Minibinder edits against a Flavobacteriaceae cupin

The target is a cupin type-2 domain-containing protein from Flavobacteriaceae. Its site consists of an exposed strand edge and the neighbouring strands and loops.

Target sequence: MYQINDTIKNQAFNKLQVSKLNDGPAETLLISLEKDATFPEHTAPRDAQIIVLEGEINFHINSEVYPIKTHQDFKFPKDIPHWVKAMENSKFLIIR

Starting 93-residue binder: MAEAEIIREKNSFKARIKDEGEVNISESSLKSKLKKLEQTGKSKDIQKLFKQGLKLKPGESRKFKVTEEMAKYLGVSIKNPMAVLIHAFAFDN

Co-folded model of the target and the binder:
Amino acid sequence: MYQINDTIKNQAFNKLQVSKLNDGPAETLLISLEKDATFPEHTAPRDAQIIVLEGEINFHINSEVYPIKTHQDFKFPKDIPHWVKAMENSKFLIIR
Amino acid sequence: MAEAEIIREKNSFKARIKDEGEVNISESSLKSKLKKLEQTGKSKDIQKLFKQGLKLKPGESRKFKVTEEMAKYLGVSIKNPMAVLIHAFAFDN
């Protein structure tokens, strides 16, 4: 049965909140990050894409900083350490 | 070792560290992850955690320690326990 999901709409801004939206062949993660909170440093097992739905984040990789704003996307390679800081309350997807 | 909490919802679980964040996972996804761990025999601490979580009734919770064994299995630093939760519960591994 097909269902409409409200997870993106309803996930709160409270430090770091993470939900998995899709287990399919592509993994889709929903991140809510309160202003000044961080998504801690890690690597991805596959090439990945961030899509910012709301707010602005600073994406840190290879000692560089990429500001990604609402309705922008950013692709990054597997196995390279990265981390994220929210410059305002932000929601973004990670697809990989 | 940092202390975390696993909370059973109706059809899902939350894993949180006070003042740092939380991760949400469906019951079906957590069962799938446990089955995979049981087949490989890997990570005794994560297997135990998931089994204890599945014994919870909706609304119940349980405190647990984020262990070195969990972090080592997941390839994450124990100094970053929130990343351990994210890798254990949300990420496909």
């Amino acid at each position: 049965m097909y269902q409409i999901n409200d997870t993106i709409k309803n996930q709160a801004f409270n430090k770091l909140q993470v939900s998995k939206l899709n287990d399919g062949p592509a993994e889709t993660l929903l991140i809510s990050l309160e202003k000044d909170a961080t998504f801690p440093e890690h690597t991805a097992p596959r090439d990945a894409q961030i899509i910012v739905l709301e707010g602005e984040i600073n994406f840190h990789i290879n000692s560089e900083v990429y500001p990604i704003k609402t309705h922008q996307d950013f692709k990054f390679p597997k196995d390279i350490p990265h981390w994220v800081k929210a410059m305002e309350n932000s929601k973004f997807l990670i697809i990989r | 070792m940092a202390e975390a909490e696993i909370i059973r919802e109706k059809n899902s679980f939350k894993a949180r560290i006070k003042d740092e964040g939380e991760v949400n996972i469906s019951e079906s996804s957590l069962k799938s992850k446990l089955k995979k761990l049981e087949q490989t025999g890997k990570s005794k601490d994560i297997q135990k955690l998931f089994k204890q979580g599945l014994k919870l009734k909706p609304g119940e919770s349980r405190k647990f320690k984020v262990t070195e064994e969990m972090a080592k299995y997941l390839g994450v630093s124990i100094k970053n326990p929130m990343a351990v939760l994210i890798h254990a519960f949300a990420f496909d591994n």

Nothing was measured in the lab, and every structure and outcome here was computed by a prediction model. At the start, the binder's third strand paired with target Leu16 and Val18, while its fourth helix and final loop lay against target Phe39, Pro40 and His42. Each step was compared with the working design, the best so far. Edits always name binder residues.

1. Glu22Lys/Ala90Tyr made the binder much less likely to bind, by the model. Glu22, in the third strand, had made backbone hydrogen bonds to target Leu16 and Val18, and the backbone of Ala90, in the fourth helix, had bonded to target Lys20. No reliable complex emerged, leaving the charge reversal and the added bulk both suspect.

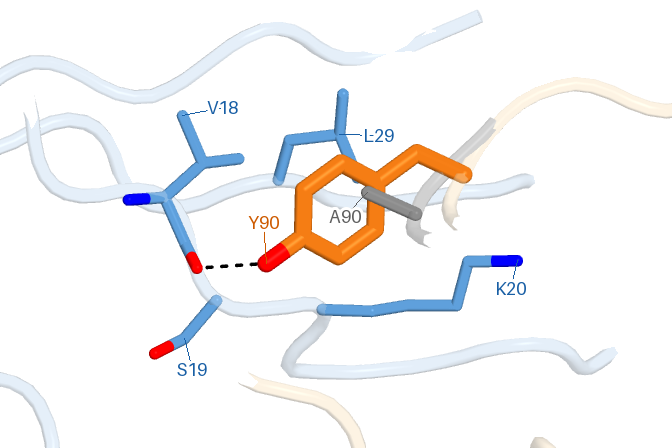
Ala90Tyr near target Val18, Ser19 and Lys20, with the old side chain gray, the new one orange and target residues blue. In every panel, a dashed line is a polar contact in that particular model; some don't hold up in repeat predictions, and the text doesn't count them.

2. With Glu22Asp/Asp92Glu, the model found binding more likely, and this became the working design. Asp22 kept the strand pairing and added a hydrogen bond to target Gln17. In the final loop, Glu92 kept the salt bridge to target Lys20 without Asp92's closeness to the acidic target Asp23 and Glu27. Binder Met82 also gained packing on target Leu16 and Pro40. Either edit could have helped.

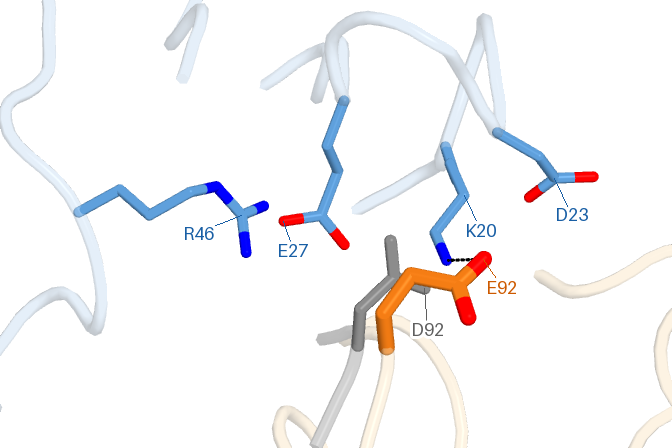
Asp92Glu with target Lys20, Asp23, Glu27 and Arg46.

3. Asp22Glu/Val23Phe lowered the predicted likelihood of binding. Glu22 gave up the hydrogen bond to target Gln17. Next along the strand, Phe23 touched target Val18 just as valine had, but binder Ile86 lost contact with that residue, possibly through crowding.

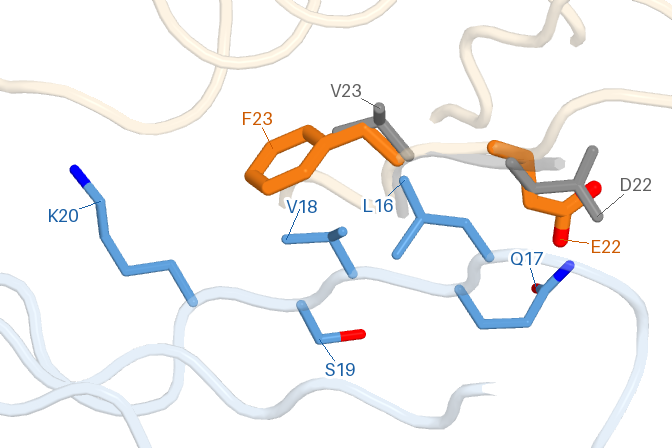
Asp22Glu/Val23Phe along target Leu16 to Lys20.

4. Lys14Thr/Glu92Lys left binding about as likely as before, by the model, and was not kept. Position 14, in the second strand, went from grazing target Gln17 to no stable contact. Lys92 traded the salt bridge with target Lys20 for one with target Asp23, suggesting that this mixed-charge patch can accommodate either sign.

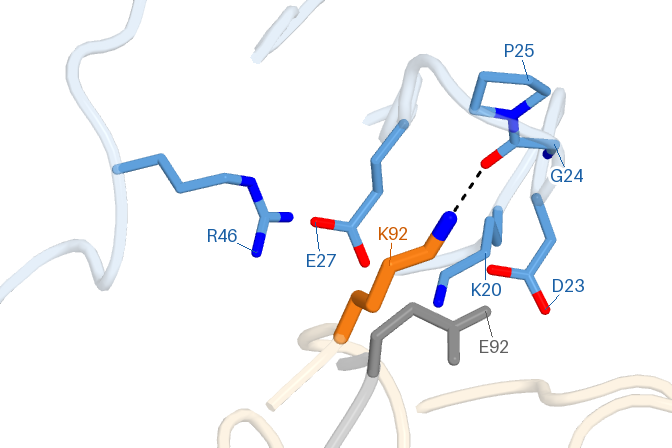
Glu92Lys with target Lys20, Asp23, Gly24, Glu27 and Arg46.

5. After Lys14Asp/Ala90Glu, the binder was much less likely to bind in the model, which gave no dependable pose. Lys14 had been peripheral, so the larger, charged residue at the close-fitting position 90 seems the likelier cause.

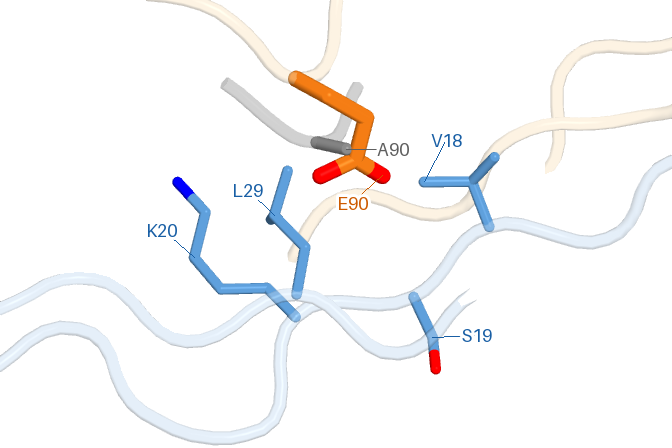
Ala90Glu near target Val18, Ser19, Lys20 and Leu29.

6. Asp22Lys alone made predicted binding far less likely. Aspartate had paired with the target strand and hydrogen-bonded to target Gln17, whereas lysine yielded no credible complex. The side chain evidently matters here, even though the pairing uses backbone atoms.

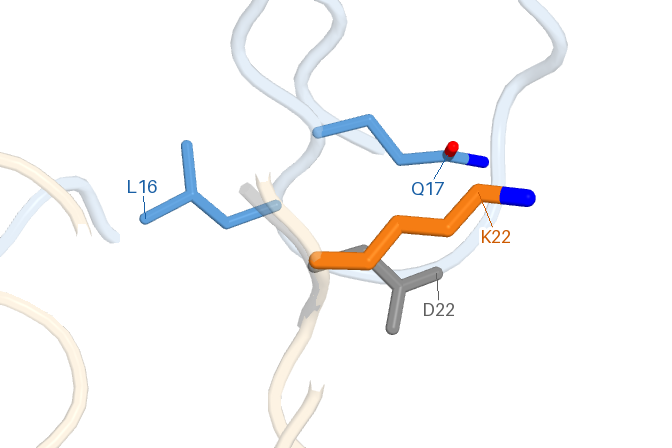
Asp22Lys beside target Leu16 and Gln17.

7. Val23Met/Glu92Asn made no real difference to the modelled chance of binding and was dropped. Met23 reached target Leu16 as well as Val18. Asn92 replaced the salt bridge to target Lys20 with a neutral hydrogen bond and kept the backbone bond to target Glu27, so a charge appears dispensable here.

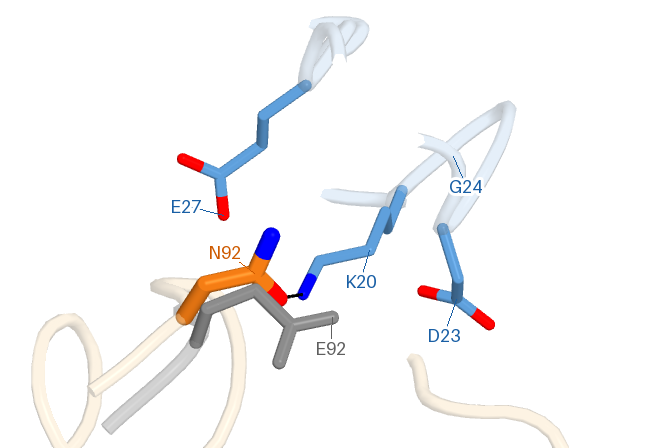
Glu92Asn with target Lys20, Asp23 and Glu27.

8. His87Tyr was more likely to bind, by the model, and was carried forward. The histidine, in the fourth helix, had only brushed target His42 and Thr43. Tyrosine packed against His42 and hydrogen-bonded to the Thr43 backbone, so its longer reach and hydroxyl-tipped ring probably suit this loop.

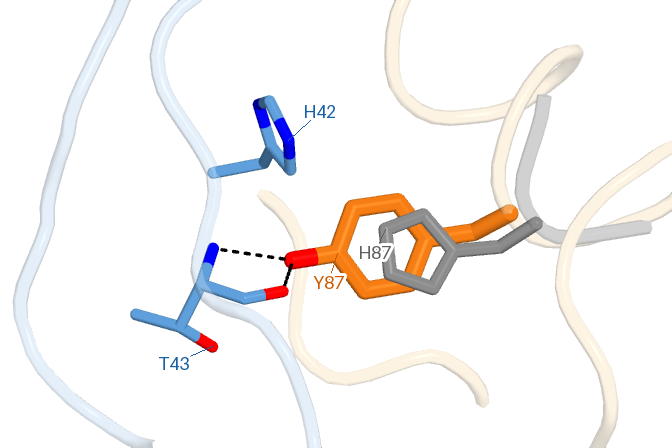
His87Tyr beside target His42 and Thr43.

9. The model rated Asp22Gly/Ala90Met much less likely to bind. Gly22 kept the backbone pairing but lost the contacts with target Gln17. Met90 packed on target Val18 and Lys20 in place of alanine's backbone bond, while binder Val23, Asn24 and Met82 each lost contact with part of the target strand. The methionine may have wedged the partners apart.

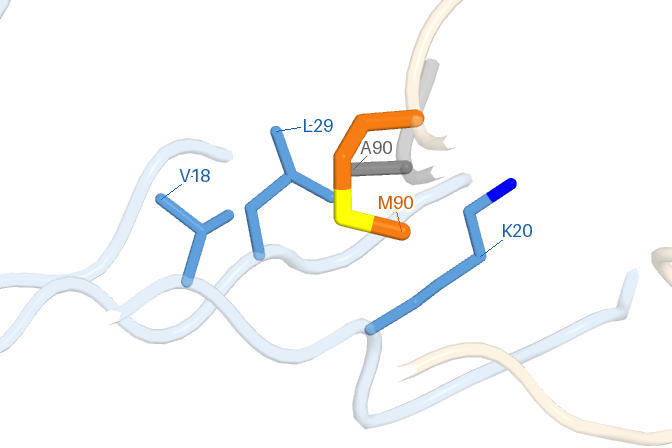
Ala90Met with target Val18, Lys20 and Leu29.

10. Met82Lys reduced the likelihood of binding in the model. Methionine, in the fourth helix, had packed on target Leu16. Lysine did too, while also touching target Pro40 and bonding to the target Thr38 backbone. The extra contacts do not explain the decline, though placing a charge on a nonpolar surface might.

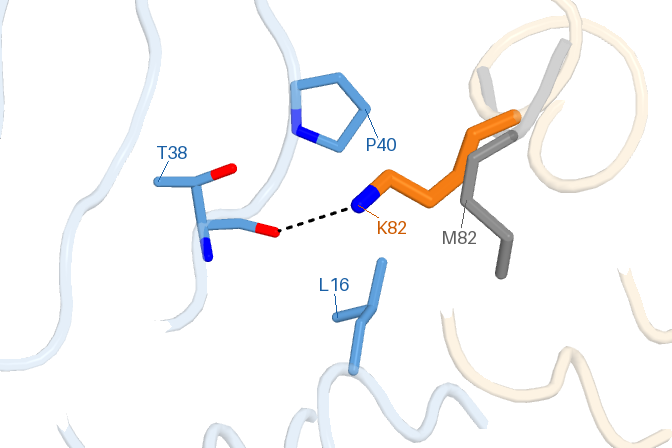
Met82Lys with target Leu16, Thr38 and Pro40.

11. Asp22Gln/Glu92Leu came out far less likely to bind, by the model. Gln22 reproduced aspartate's contacts. Glu92, by now salt-bridged to target Arg46 and bonded through its backbone to target Glu27, gave way to a leucine that made only glancing contact. Binder Met82 and Ile86 lost packing too. A greasy side chain probably fits this polar patch poorly, although the edits were not separated.

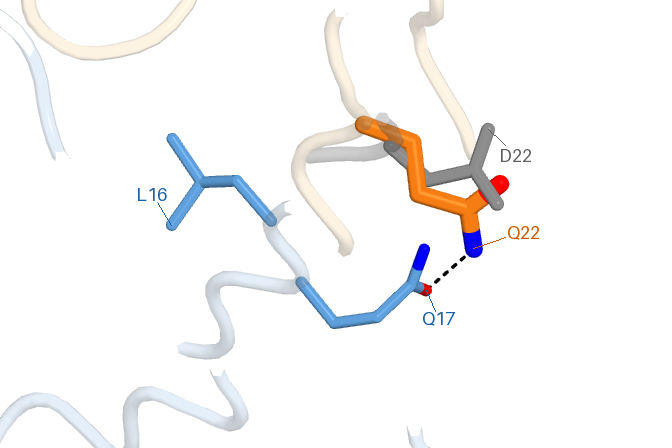
Asp22Gln beside target Leu16 and Gln17.

12. For Val23Ile/Asn80Asp, predicted binding was about equally likely, and the working design stayed. Ile23 packed on target Val18 as valine had. In the loop before the fourth helix, Asn80 had rested on target Pro40, while Asp80 only skimmed Pro40 and Glu41, apparently at little cost.

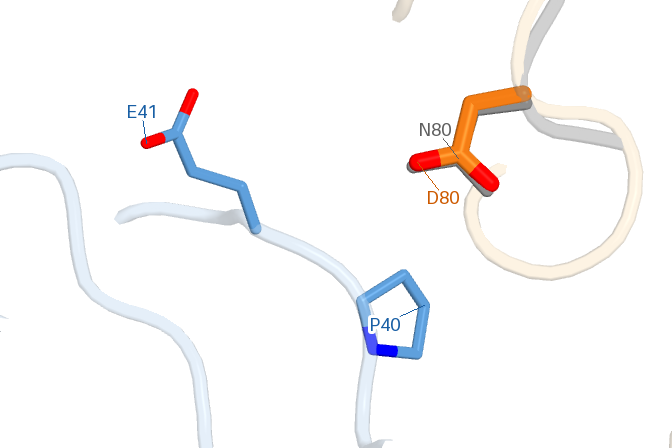
Asn80Asp near target Pro40 and Glu41.

13. Glu20Lys/Ile86Phe raised the model's likelihood of binding and became the working design. Binder position 20, in the third strand, kept the same backbone bond to target Leu16. In the fourth helix, Ile86 had covered target Phe39 and Pro40, and Phe86 extended this to Leu16, Val18 and His42. Fuller filling of this largely hydrophobic patch is the plausible reason, though neither edit was tested alone.

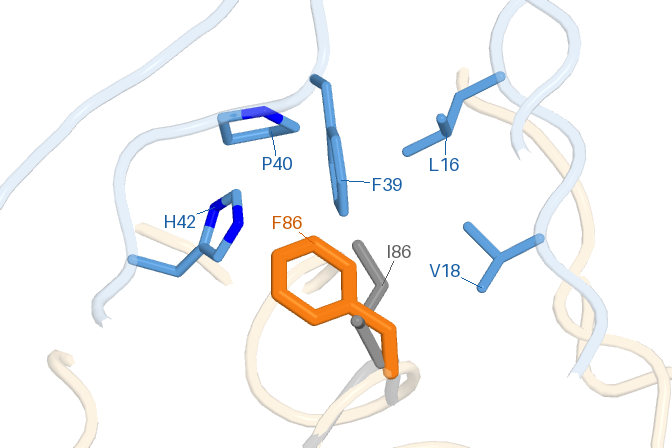
Ile86Phe among target Leu16, Val18, Phe39, Pro40 and His42.

14. Binding became much less likely in the model with Asp22Phe/Val23Tyr, and no trustworthy pose was found. Adjacent rings replaced the small residues that had met target Gln17 and Val18, and may have obstructed the strand pairing.

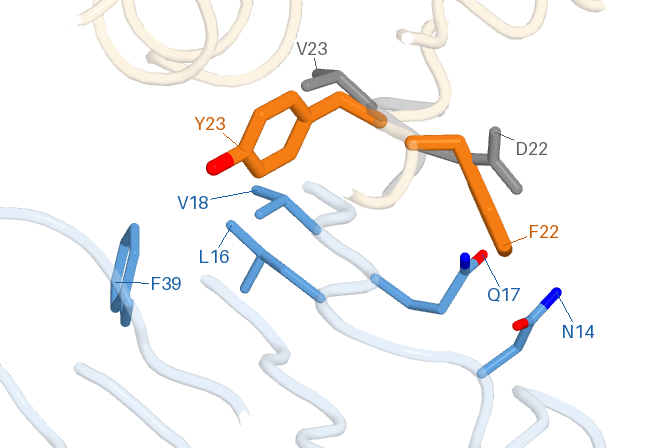
Asp22Phe/Val23Tyr, laid onto the earlier design's pose, near target Leu16, Gln17, Val18 and Phe39.

15. Asp22Glu/Phe91Met was also far less likely to bind, by the model, with no convincing complex. Phe91, in the final loop, had nestled among target Leu29, Phe39, His42 and Arg96. Glu22 had allowed a pose in earlier designs, so suspicion falls more on losing the ring.

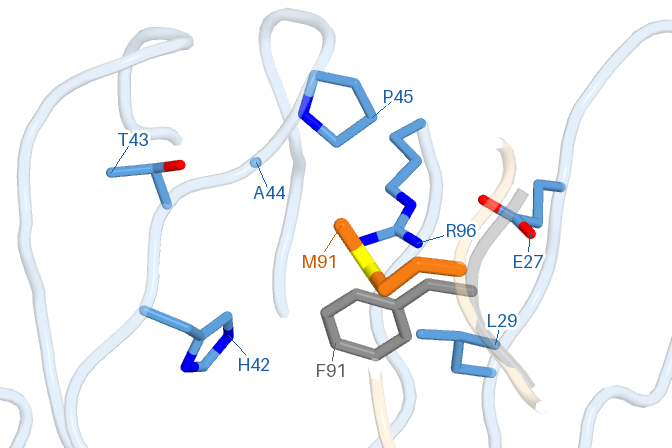
Phe91Met near target Leu29, His42 and Arg96.

16. Ala83Pro/Ala90Glu sharply cut the predicted chance of binding. Position 83, in the fourth helix, gained packing on target Pro40 and His42, and Glu90 kept the backbone bond to target Lys20. However, binder Val23 came off target Val18 and binder Phe86 came off Pro40. Either the proline or the larger glutamate could have shifted the helix.

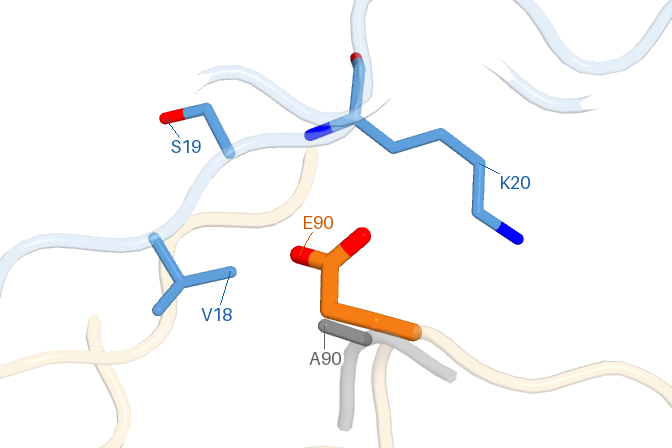
Ala90Glu beside target Val18, Ser19 and Lys20.

17. By the model, Asp22Ser/Glu92Asp was much less likely to bind. Asp22 had bonded to target Gln17 and Glu92 to target Arg46, but the shorter pair could not be placed with confidence. Asp92 had allowed a pose in the starting binder, which hints at the serine without isolating it.

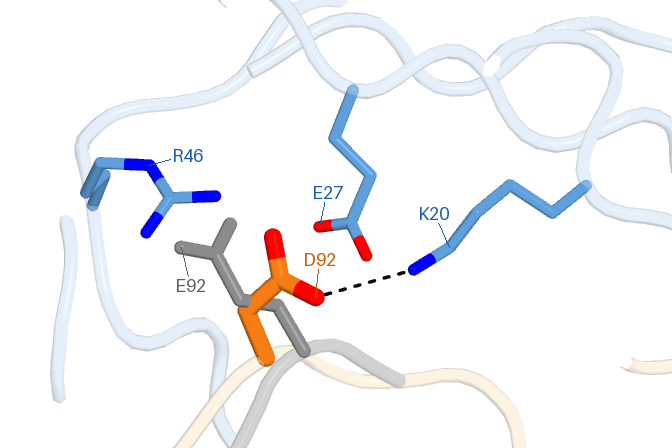
Glu92Asp near target Lys20, Glu27 and Arg46.

18. Ala90Leu/Phe91Asp left the binder far less likely to bind in the prediction. Asp91 formed a salt bridge with target Arg96, but gave up the ring's packing and sat near the like-charged target Glu27. Leu90 added packing on target Val18 and Ser19, while binder Val23 and Phe86 lost their respective contacts with target Val18 and Leu16.

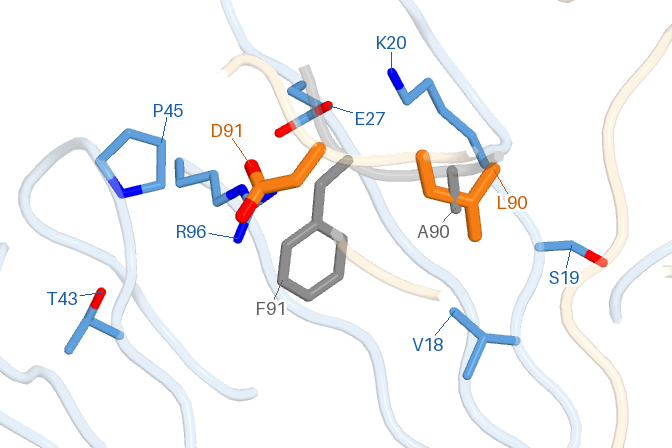
Ala90Leu/Phe91Asp with target Val18, Ser19, Glu27 and Arg96.

19. Ile46Met/Ala90Phe made binding much less likely, according to the model. Position 46, in the second helix, had no lasting target contact either way. Phe90 pressed on target Val18, Ser19 and Lys20, but alanine's backbone bond disappeared, as did packing by binder Val23 and Phe86 on parts of the site. Bulk at 90 again seemed to displace existing contacts.

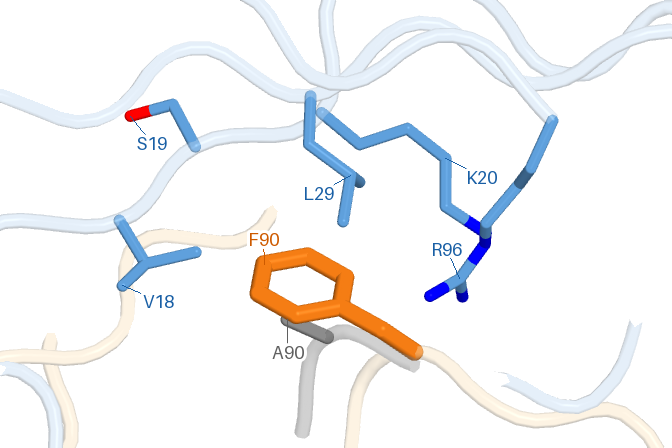
Ala90Phe with target Val18, Ser19, Lys20 and Leu29.

The best design was the one from step 13, carrying Glu20Lys/Glu22Asp/Ile86Phe/His87Tyr/Asp92Glu. The model gave it a confident interface and rated it far more likely to bind than the start.

Final sequence: MAEAEIIREKNSFKARIKDKGDVNISESSLKSKLKKLEQTGKSKDIQKLFKQGLKLKPGESRKFKVTEEMAKYLGVSIKNPMAVLFYAFAFEN

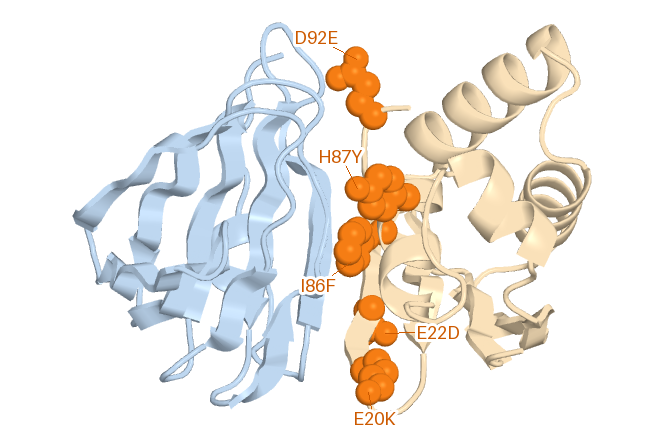
The final complex, with the target pale blue, the binder pale orange and the side chains that differ from the start as orange spheres.

For this target, the predictions favor a binder strand, positions 20 to 24, that pairs with target Leu16 and Val18. They prefer aspartate at binder 22, reaching target Gln17, and a modest aliphatic residue at 23. Aromatics carry the adjoining surface: binder Phe86 on the hydrophobic patch, Tyr87 against target His42 and Thr43, and Phe91 between target Leu29, Phe39, His42 and Arg96. Methionine is favored over lysine at binder 82, and 92 suits a polar residue, with glutamate, lysine and asparagine faring similarly.

The predictions argue against lysine at binder 22 and, less directly, against rings at 22 and 23, leucine at 92 or replacing Phe91. They also favor keeping Ala90, since every larger residue there came with a steep drop, though always alongside another edit.